# Fitting an antibody to the charged face of a DinI-like protein

How does a binder grip a surface where acidic side chains crowd beside lysines and exposed hydrophobic groups? Burying a charge costs water contacts that a partner must replace, while nonpolar groups need a close fit. This site belongs to the DinI-like protein Z3305/ECs2939 of prophage CP-933V in Escherichia coli O157:H7.

Target sequence: MRVEICIAKEKITKMPNGAVDALKEELTRRISKRYDDVEVIVKATSNDGLSVTRTADKDSAKTFVQETLKDTWESADEWFVR

Starting antibody Fv: VH: EVQLLESGGGLVQPGGSLRLSCAASGFNLKRLTMSWVRQAPGKGLEWVSSINPLFTSGYYADSVKGRFTISRDNSKNTLYLQMNSLRAEDTAVYYCARLPYRGSRYDLTDYVWGQGTTVTVSS VL: QAVLTQPASLSASPGASASLTCTLRSGINVGSYYIYWYQQKPGSPPQYLLRYKSDSDKQQGSGVPSRFSGSKDASANAGILLISGLQSEDEADYYCMISDDMIAVFGGGTKLTVL

Predicted complex (target, then binder):
């Protein structure tokens, strides 16, 4: 499964050093509890976005990844220790 | 014991500025999401701003965007709200709070509010 | 248009139940949100009570009695705070809140009177 997360460039420039890599690691860990062979890619773009590919169940996987991203972003105080 | 204590409120003229402080004790602000919530006299709660560890800038209510800036000083374990271009409708008690979030799963004893600091914007 | 609408006041007798509603505006769906509830007594800061998204995804605040519970009415697009076995100390203002991407909005509050 390939997860591509686009973060607006305006937000990326306001994230502390190591935050993007830590987010990628934590998302990979959480998504891997349910899906095999998970690759998470984070890109700086004009607008926020999410795509999920290389999975047979794209609609359910995209919903799970969207909810996981929201949970992960809003719980940074539990996993981002820098 | 977990505690939040706001300070820096006072009387200010329209167009003026104030900086509110929120000193935390019993826990470390460094990695936490923290918020400011205000309450005008006799009115309800209005969320003003939040900051989290993933975003060095803050999140703001539309009513304060461009005028208010949330920040923290980890060496002083203190949260700040810089308020510029103040208006009469900014008159309120300002609370420092740790609001629970969708991903918060453990130990809710730290989800506390301060006692508030009063800001009055009047000629 | 207010994002969250709460009735301004509600009265109920000791020992009865009170059902406090928090209605989302048209265009957003209650099913998609955690509904957070706060209690505020005069002269005091608010206190977190609970949050509710579904029966399998809810959280009670620390020390909050089990007689406080959350639910939703999907047909009314509303979150609900149920307070059973009302006690005089439950007389307070009650606020709902929703959040998305760290942006939060409170309802206008309901003043609960216990007579």
């Amino acid at each position: 499964m390939r997860v591509e997360i686009c973060i607006a460039k305006e937000k990326i420039t306001k994230m502390p050093n190591g935050a993007v890599d830590a987010l990628k690691e934590e998302l990979t860990r959480r998504i891997s509890k349910r899906y095999d062979d998970v690759e998470v890619i984070v890109k700086a773009t004009s607008n926020d976005g999410l795509s999920v590919t290389r999975t047979a169940d794209k609609d359910s996987a995209k919903t799970f990844v969207q909810e996981t991203l929201k949970d992960t972003w809003e719980s940074a105080d539990e996993w981002f220790v820098r | 014991e977990v505690q939040l204590l706001e300070s820096g409120g006072g009387l200010v003229q329209p167009g003026g500025s104030l900086r509110l402080s929120c000193a935390a004790s019993g826990f470390n602000l460094k990695r936490l999401t923290m918020s400011w919530v205000r309450q005008a006299p006799g009115k309800g709660l209005e969320w003003v701003s939040s900051i989290n560890p993933l975003f060095t800038s803050g999140y703001y209510a539309d009513s304060v965007k461009g005028r208010f800036t949330i920040s923290r000083d980890n060496s002083k374990n203190t949260l700040y709200l810089q308020m510029n271009s103040l208006r009469a409708e900014d008159t309120a008690v300002y609370y420092c709070a740790r609001l629970p979030y969708r991903g918060s799963r453990y130990d809710l004893t730290d989800y506390v509010w301060g006692q508030g600091t009063t800001v009055t914007v009047s000629s | 248009q207010a994002v969250l609408t709460q009735p301004a006041s509600l009265s109920a007798s000791p020992g009865a139940s009170a059902s406090l509603t928090c209605t989302l505006r048209s265009g957003i769906n209650v099913g998609s949100y955690y509904i957070y509830w706060y209690q505020q007594k005069p002269g005091s800061p608010p206190q977190y009570l609970l949050r509710y998204k579904s029966d399998s995804d809810k959280q009670q605040g620390s020390g909050v009695p089990s007689r406080f519970s959350g639910s939703k009415d999907a047909s009314a697009n509303a979150g609900i705070l149920l307070i059973s076995g009302l006690q005089s100390e439950d007389e307070a203002d009650y606020y709902c809140m929703i959040s998305d991407d760290m942006i939060a909005v409170f309802g206008g509050g309901t003043k609960l009177t216990v007579l």

All structures and binding outcomes here are computational estimates, and none has been measured. H: and L: mark the antibody's heavy and light chains, numbered sequentially, and target residues have no prefix. Each candidate is built on and compared with the reference, the best design so far.

## The heavy-chain loops

Problem: What follows from H:T56I/G58S/Y106S/Y111H, spread over CDR-H2 and CDR-H3?

Solution: The candidate is predicted to weaken binding. H:T56 hydrogen-bonds to the K14 backbone and rests against P16. Isoleucine lacks threonine's hydroxyl, a possible cost, but no reliable pose emerges to show which change matters.

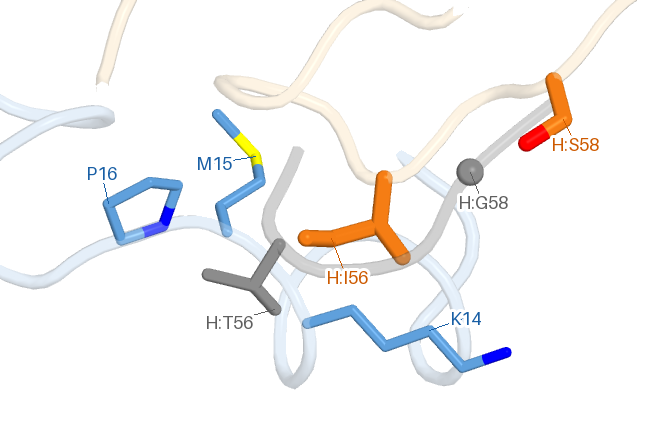
H:T56I/G58S near K14, M15 and P16, with old side chains gray, new ones orange and target residues blue. Here and below, any dashes link polar atoms that lie close in one sampled model; the text goes by what most predictions agree on, which may be fewer bonds.

Problem: How does H:P53N/R98T/R102Y fare in the same loops?

Solution: Predicted binding weakens. In the reference, H:P53 lies against A76 and D77, H:R98 pairs with D77, and H:R102 pairs with E67 and D71. The new placement is uncertain, but neutral replacements cannot keep those salt bridges.

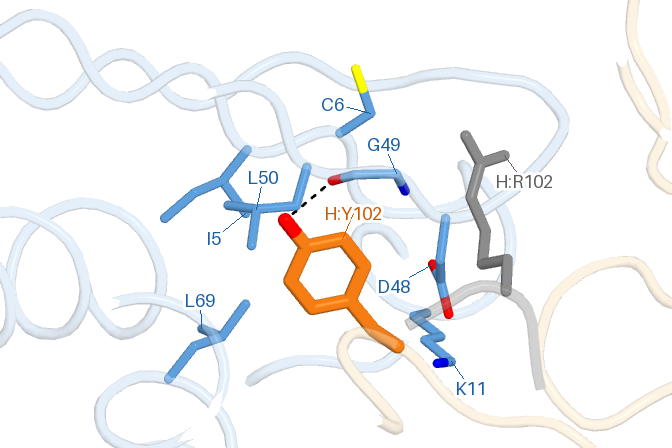
H:R102Y, with the old binder overlaid on the new pose near K11, D48 and L69.

## Around W73 and E74

Problem: What happens with H:Y101F and L:Y34H/D101N?

Solution: These changes are predicted to strengthen binding, and the candidate becomes the reference. L:N101 gives up a salt bridge to K11 but keeps its backbone hydrogen bond to E74. Removing a negative charge near E74 may repay that loss. H:F101 only grazes E74, position L:34 makes no steady contact, and H:P53 gains packing against F80.

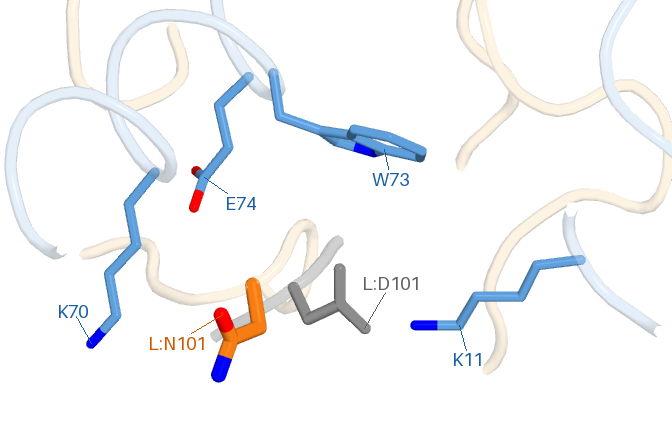
L:D101N beside K11, K70, W73 and E74.

Problem: Where does H:L32N/Y59V with L:M102N lead?

Solution: It is predicted to weaken binding greatly, and the complex cannot be placed with confidence. Valine cannot reproduce the hydrogen bond from H:Y59 to W73, and asparagine is shorter and more polar than the methionine lying against E74. Either could contribute.

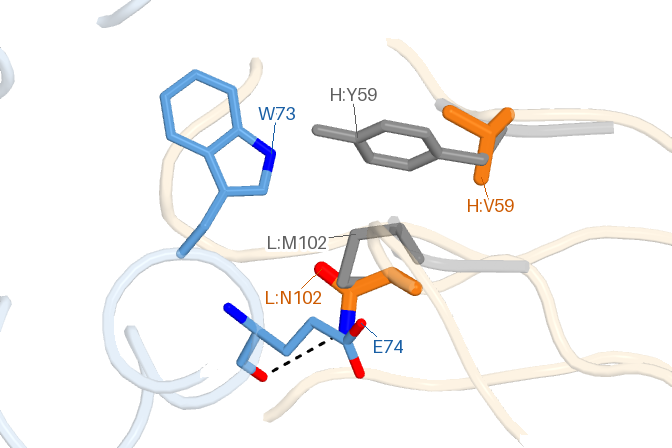
L:M102N and H:Y59V beside W73 and E74.

Problem: What about H:S57E/F101H/R102H, which puts two histidines in CDR-H3?

Solution: Binding is predicted to weaken. H:H101 hydrogen-bonds to D77 and H:H102 to D71, but the arginine's salt bridges to E67 and D71 disappear, as does the contact of H:S57 with K14. Mostly neutral histidine seems a poor substitute among these acids.

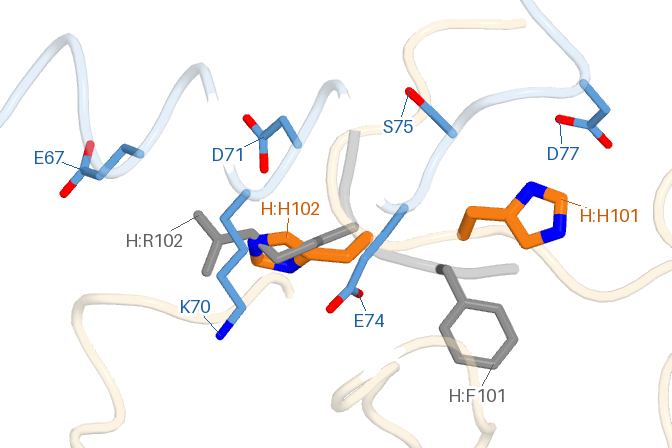
H:F101H/R102H among E67, D71, E74 and D77.

## CDR-H2 and the neighboring acids

Problem: How does the interface respond to H:R31Y/L54V/F55E/R98Y?

Solution: Modelled binding weakens sharply, with no dependable pose. In the reference, H:L54 nestles among W73, A76, W79 and F80, which shorter valine may struggle to reach. The candidate also removes the arginine paired with D77 and the ring against K11 and K14, so the cause stays open.

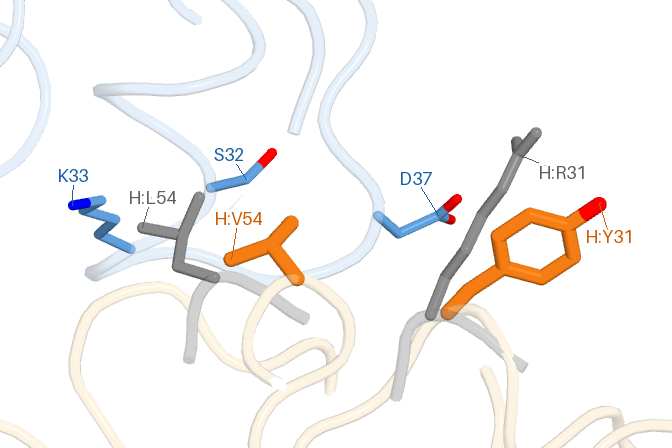
H:R31Y/L54V, with the old binder overlaid on the new pose near S32, K33 and D37.

Problem: What do the smaller side chains of H:F55L/R105S/Y106V do?

Solution: Predicted binding is about unchanged, and the reference stays. H:L55 keeps contact with K14, though not K11, and H:V106 still touches E78. H:S105 retains the backbone hydrogen bond to E78 and adds one from its hydroxyl, suggesting that bulk is dispensable here.

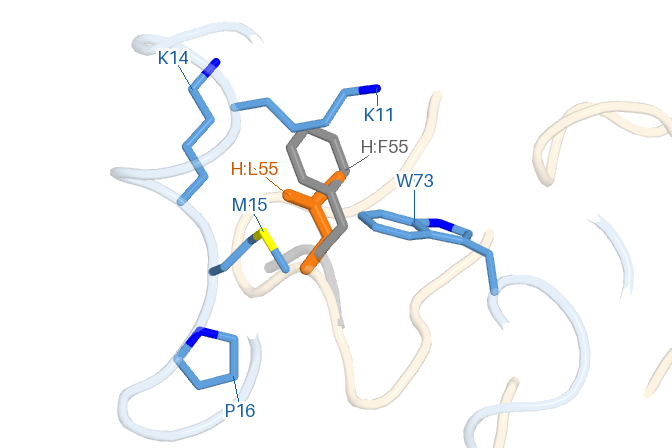
H:F55L near K11, K14 and W73.

Problem: And H:N52I/F55L/G103Q/S104R?

Solution: This set is predicted to strengthen binding greatly and is carried forward. H:I52 trades a hydrogen bond to the W73 backbone for packing on that residue, joined by H:L55. Where glycine only skimmed the surface, H:Q103 lies against S75, D77 and E78 and hydrogen-bonds to D77. The H:R104 backbone bonds to E78, and H:R102 gains a salt bridge to E74. Nonpolar cover for the tryptophan and a closer fit to the acids may both help.

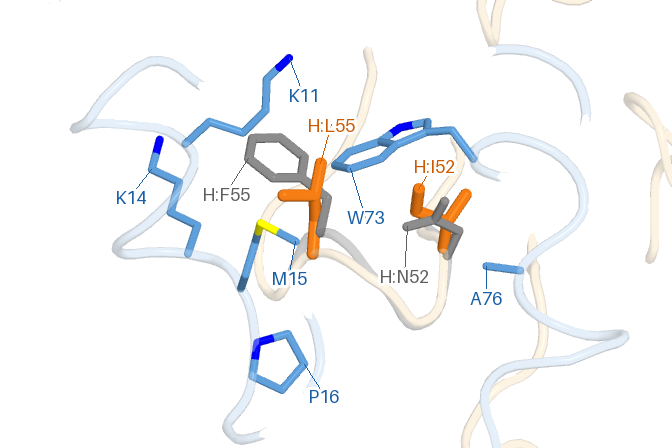
H:N52I/F55L near K14, W73 and A76.

## CDR-H1 and CDR-H3 along the acidic stretch

Problem: What comes of H:K30R/L32K with L:H34Y, in the first loop of each chain?

Solution: The combination is predicted to weaken binding. H:R30 gains a hydrogen bond to the R82 backbone, while position H:32 still only brushes D77. Elsewhere, H:R104 pairs with D71 but approaches the target's positive R30, and H:R105 loses packing on E78. These mixed contacts offer no clear explanation.

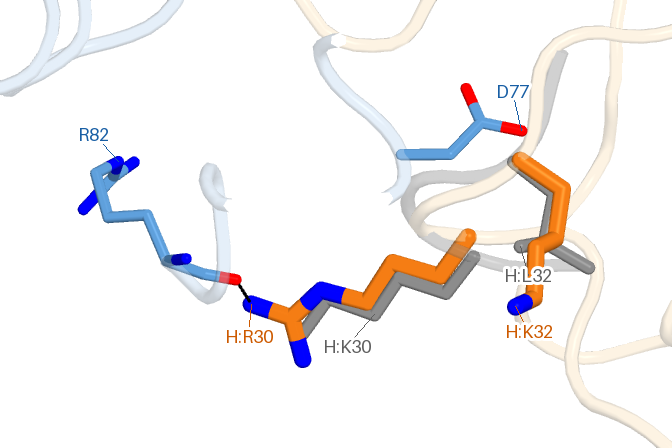
H:K30R/L32K beside D77 and R82.

Problem: How does H:R102H/R104H/R105Y with L:D100Y compare?

Solution: Much weaker binding is predicted, and the geometry is unresolved. Three arginines leave the loop facing E67, D71, E74 and E78, and L:D100 is no longer there to pair with K70. Lost charge complementarity is a likely cause.

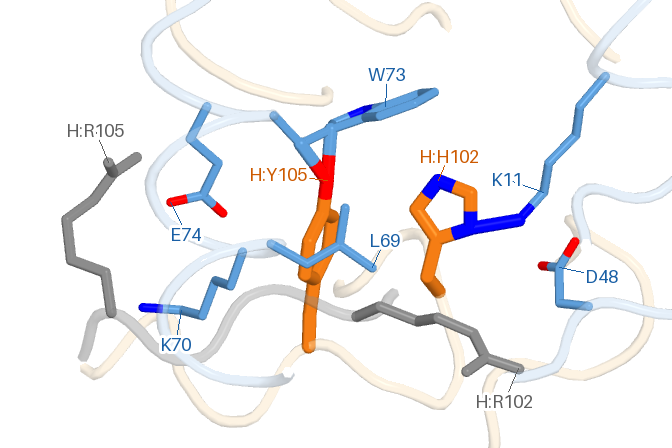
H:R102H/R105Y, with the old binder overlaid on the new pose near K70, W73 and E74.

Problem: What is the effect of H:R31Y/T33R/L54W/R102Y?

Solution: It is predicted to weaken binding severely. H:R33 forms salt bridges with D77 and E78, and H:W54 reaches M15, P16 and A19. However, the pose shifts, positions H:52 and H:54 leave W73, and H:Y102 has none of arginine's three salt bridges. The new contacts apparently fail to replace the old.

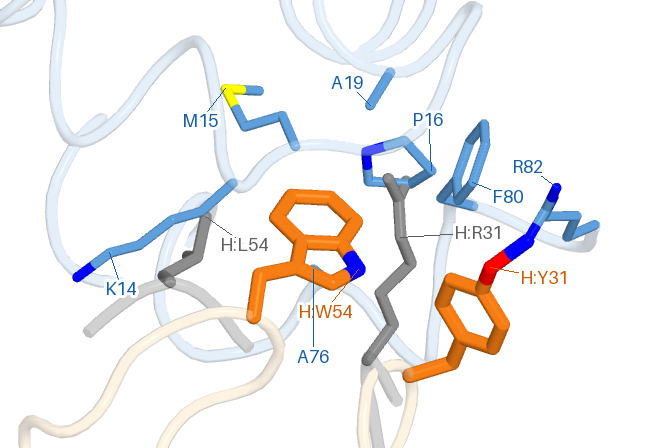
H:R31Y/L54W, with the old binder overlaid on the new pose near P16, F80 and R82.

Problem: How do the aromatic changes H:T33Y/Y59W/R102Y/R104Y fare?

Solution: Computed binding weakens greatly, leaving no trustworthy arrangement. Two positive charges vanish from the loop facing the acids. Larger rings might also crowd the places where the H:T33 backbone bonds to D77 and H:Y59 bonds to W73.

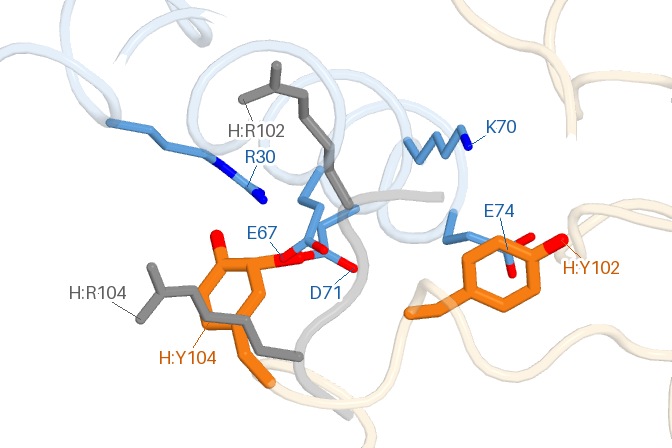
H:R102Y/R104Y, with the old binder overlaid on the new pose near E67, D71 and E74.

Problem: What should we expect from H:K30S/L32K/F101M/Q103G?

Solution: A large weakening of binding is predicted. The first three positions have little direct contact to lose, but H:G103 gives up glutamine's hold on S75, D77 and E78. Its neighbors H:R104 and H:R105 also lose contacts with E78, so glycine may loosen the whole loop.

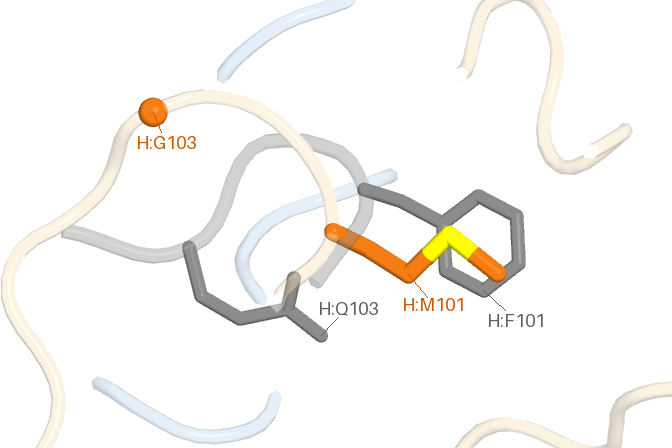
H:F101M/Q103G, with the old binder overlaid on the new pose and no target residue close enough to draw.

Problem: What happens when H:L32Y/Q103G/R105S accompanies L:N29S?

Solution: This too is predicted to weaken binding greatly. The H:G103 backbone bonds to the target's R30 and S75, and H:S105 bonds to E78. Yet D77 loses its bonds to H:Q103, H:T33 and H:R98, which plausibly outweighs the gains.

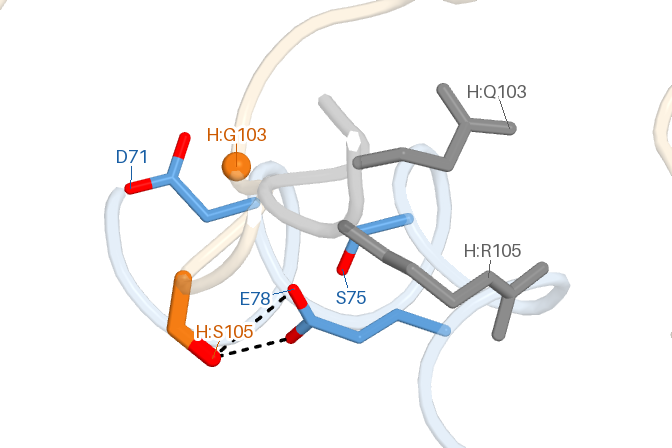
H:Q103G/R105S, with the old binder overlaid on the new pose near D71, S75 and E78.

## The rim and center of the site

Problem: Where does H:K30R/D110S with L:H34Y stand?

Solution: It is predicted to strengthen binding and becomes the reference. H:R30 merely grazes R82, and the other two positions make no steady contact. Elsewhere, H:R102 gains a backbone-to-backbone hydrogen bond with E74 and L:K53 pairs with E67, while L:D100 loses K70. The effect appears indirect, perhaps through reduced negative charge. The same H:K30R and L:H34Y fare worse alongside H:L32K, suggesting that H:D110S helps, H:L32K hurts, or both.

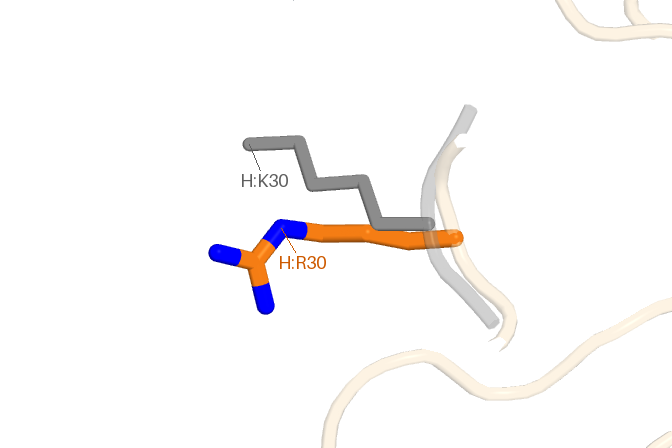
H:K30R, with no target residue close enough to draw.

Problem: What does H:L32K/P53D/R102Q, one change per heavy loop, bring?

Solution: Predicted binding weakens steeply, and the docking is uncertain. Glutamine cannot sustain the salt bridges of H:R102, while aspartate puts a negative charge where proline meets D77. Both plausibly worsen the electrostatic match.

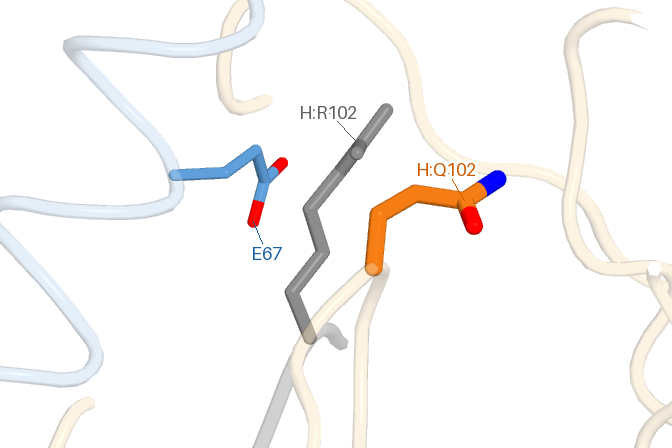
H:R102Q, with the old binder overlaid on the new pose near E67.

Problem: How about H:R31V/P53H/Q103A?

Solution: Binding is predicted to stay about level, so the reference is kept. H:V31 still touches V81, and H:H53 exchanges A76 and D77 for F80 and a bond to the R82 backbone. H:A103 keeps only the packing on E78. Glutamine's hydrogen bond thus looks dispensable, at least in this company.

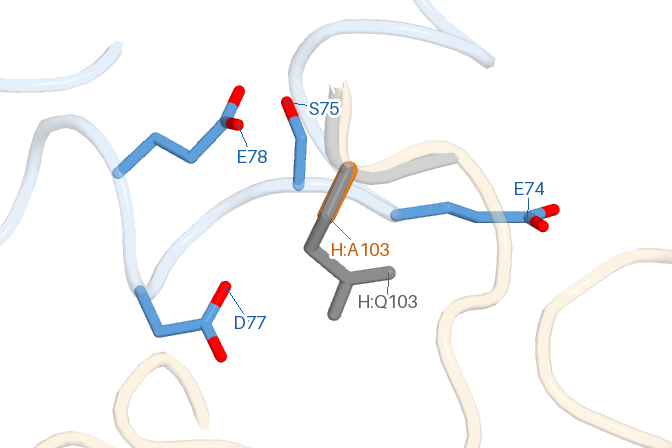
H:Q103A beside S75, D77 and E78.

Problem: What results from H:P100R/Q103G/R104K, all within CDR-H3?

Solution: The candidate is predicted to weaken binding. H:R100 gains salt bridges to D77 and E78, and H:K104 keeps the backbone bond to E78. But H:G103 scarcely meets the target, H:R102 loses its backbone bond to E74, and L:K53 loses E67. Added charge pairs seem unable to offset a less well seated loop.

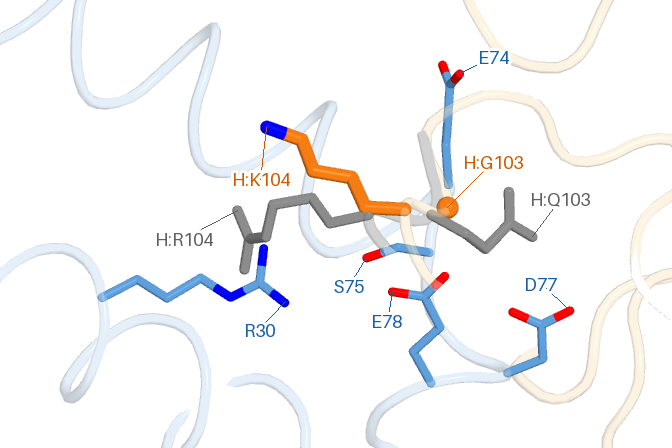
H:Q103G/R104K near the target's R30, S75, D77 and E78.

## The whole interface

The best design carries H:K30R/N52I/F55L/Y101F/G103Q/S104R/D110S and L:D101N. Its interface is modelled with confidence, and it is predicted to bind far more strongly than the start.

Final design: VH: EVQLLESGGGLVQPGGSLRLSCAASGFNLRRLTMSWVRQAPGKGLEWVSSIIPLLTSGYYADSVKGRFTISRDNSKNTLYLQMNSLRAEDTAVYYCARLPFRQRRYDLTSYVWGQGTTVTVSS VL: QAVLTQPASLSASPGASASLTCTLRSGINVGSYYIYWYQQKPGSPPQYLLRYKSDSDKQQGSGVPSRFSGSKDASANAGILLISGLQSEDEADYYCMISDNMIAVFGGGTKLTVL

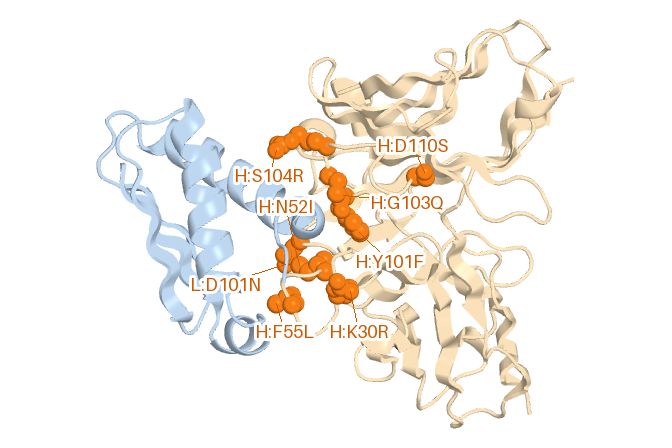
The final complex, with the target pale blue, the binder pale orange and side chains that differ from the start as orange spheres.

What does this target want? Because the changes come in groups, individual preferences remain inferences. The predictions favor a positive CDR-H3 against the acids, with H:R102 reaching E67, D71 and E74, and H:R98 paired with D77. Position H:103 appears to need a side chain, either glutamine or alanine, while H:104 and H:105 hold E78 largely through their backbones.

Next door, the predictions favor aliphatic H:I52, H:L54 and H:L55 around W73, flanked by hydrogen bonds from H:T56 to K14 and H:Y59 to W73. Neutral L:N101 suits the neighborhood of E74.

They disfavor replacing H:R102, returning H:103 to glycine, and trading the loop's arginines for aromatic rings. Every candidate that alters H:L32 also loses ground, although its slight contact does not explain why. Extra salt bridges appear to be a poor bargain when they come at the cost of the existing fit around W73, E74 and D77.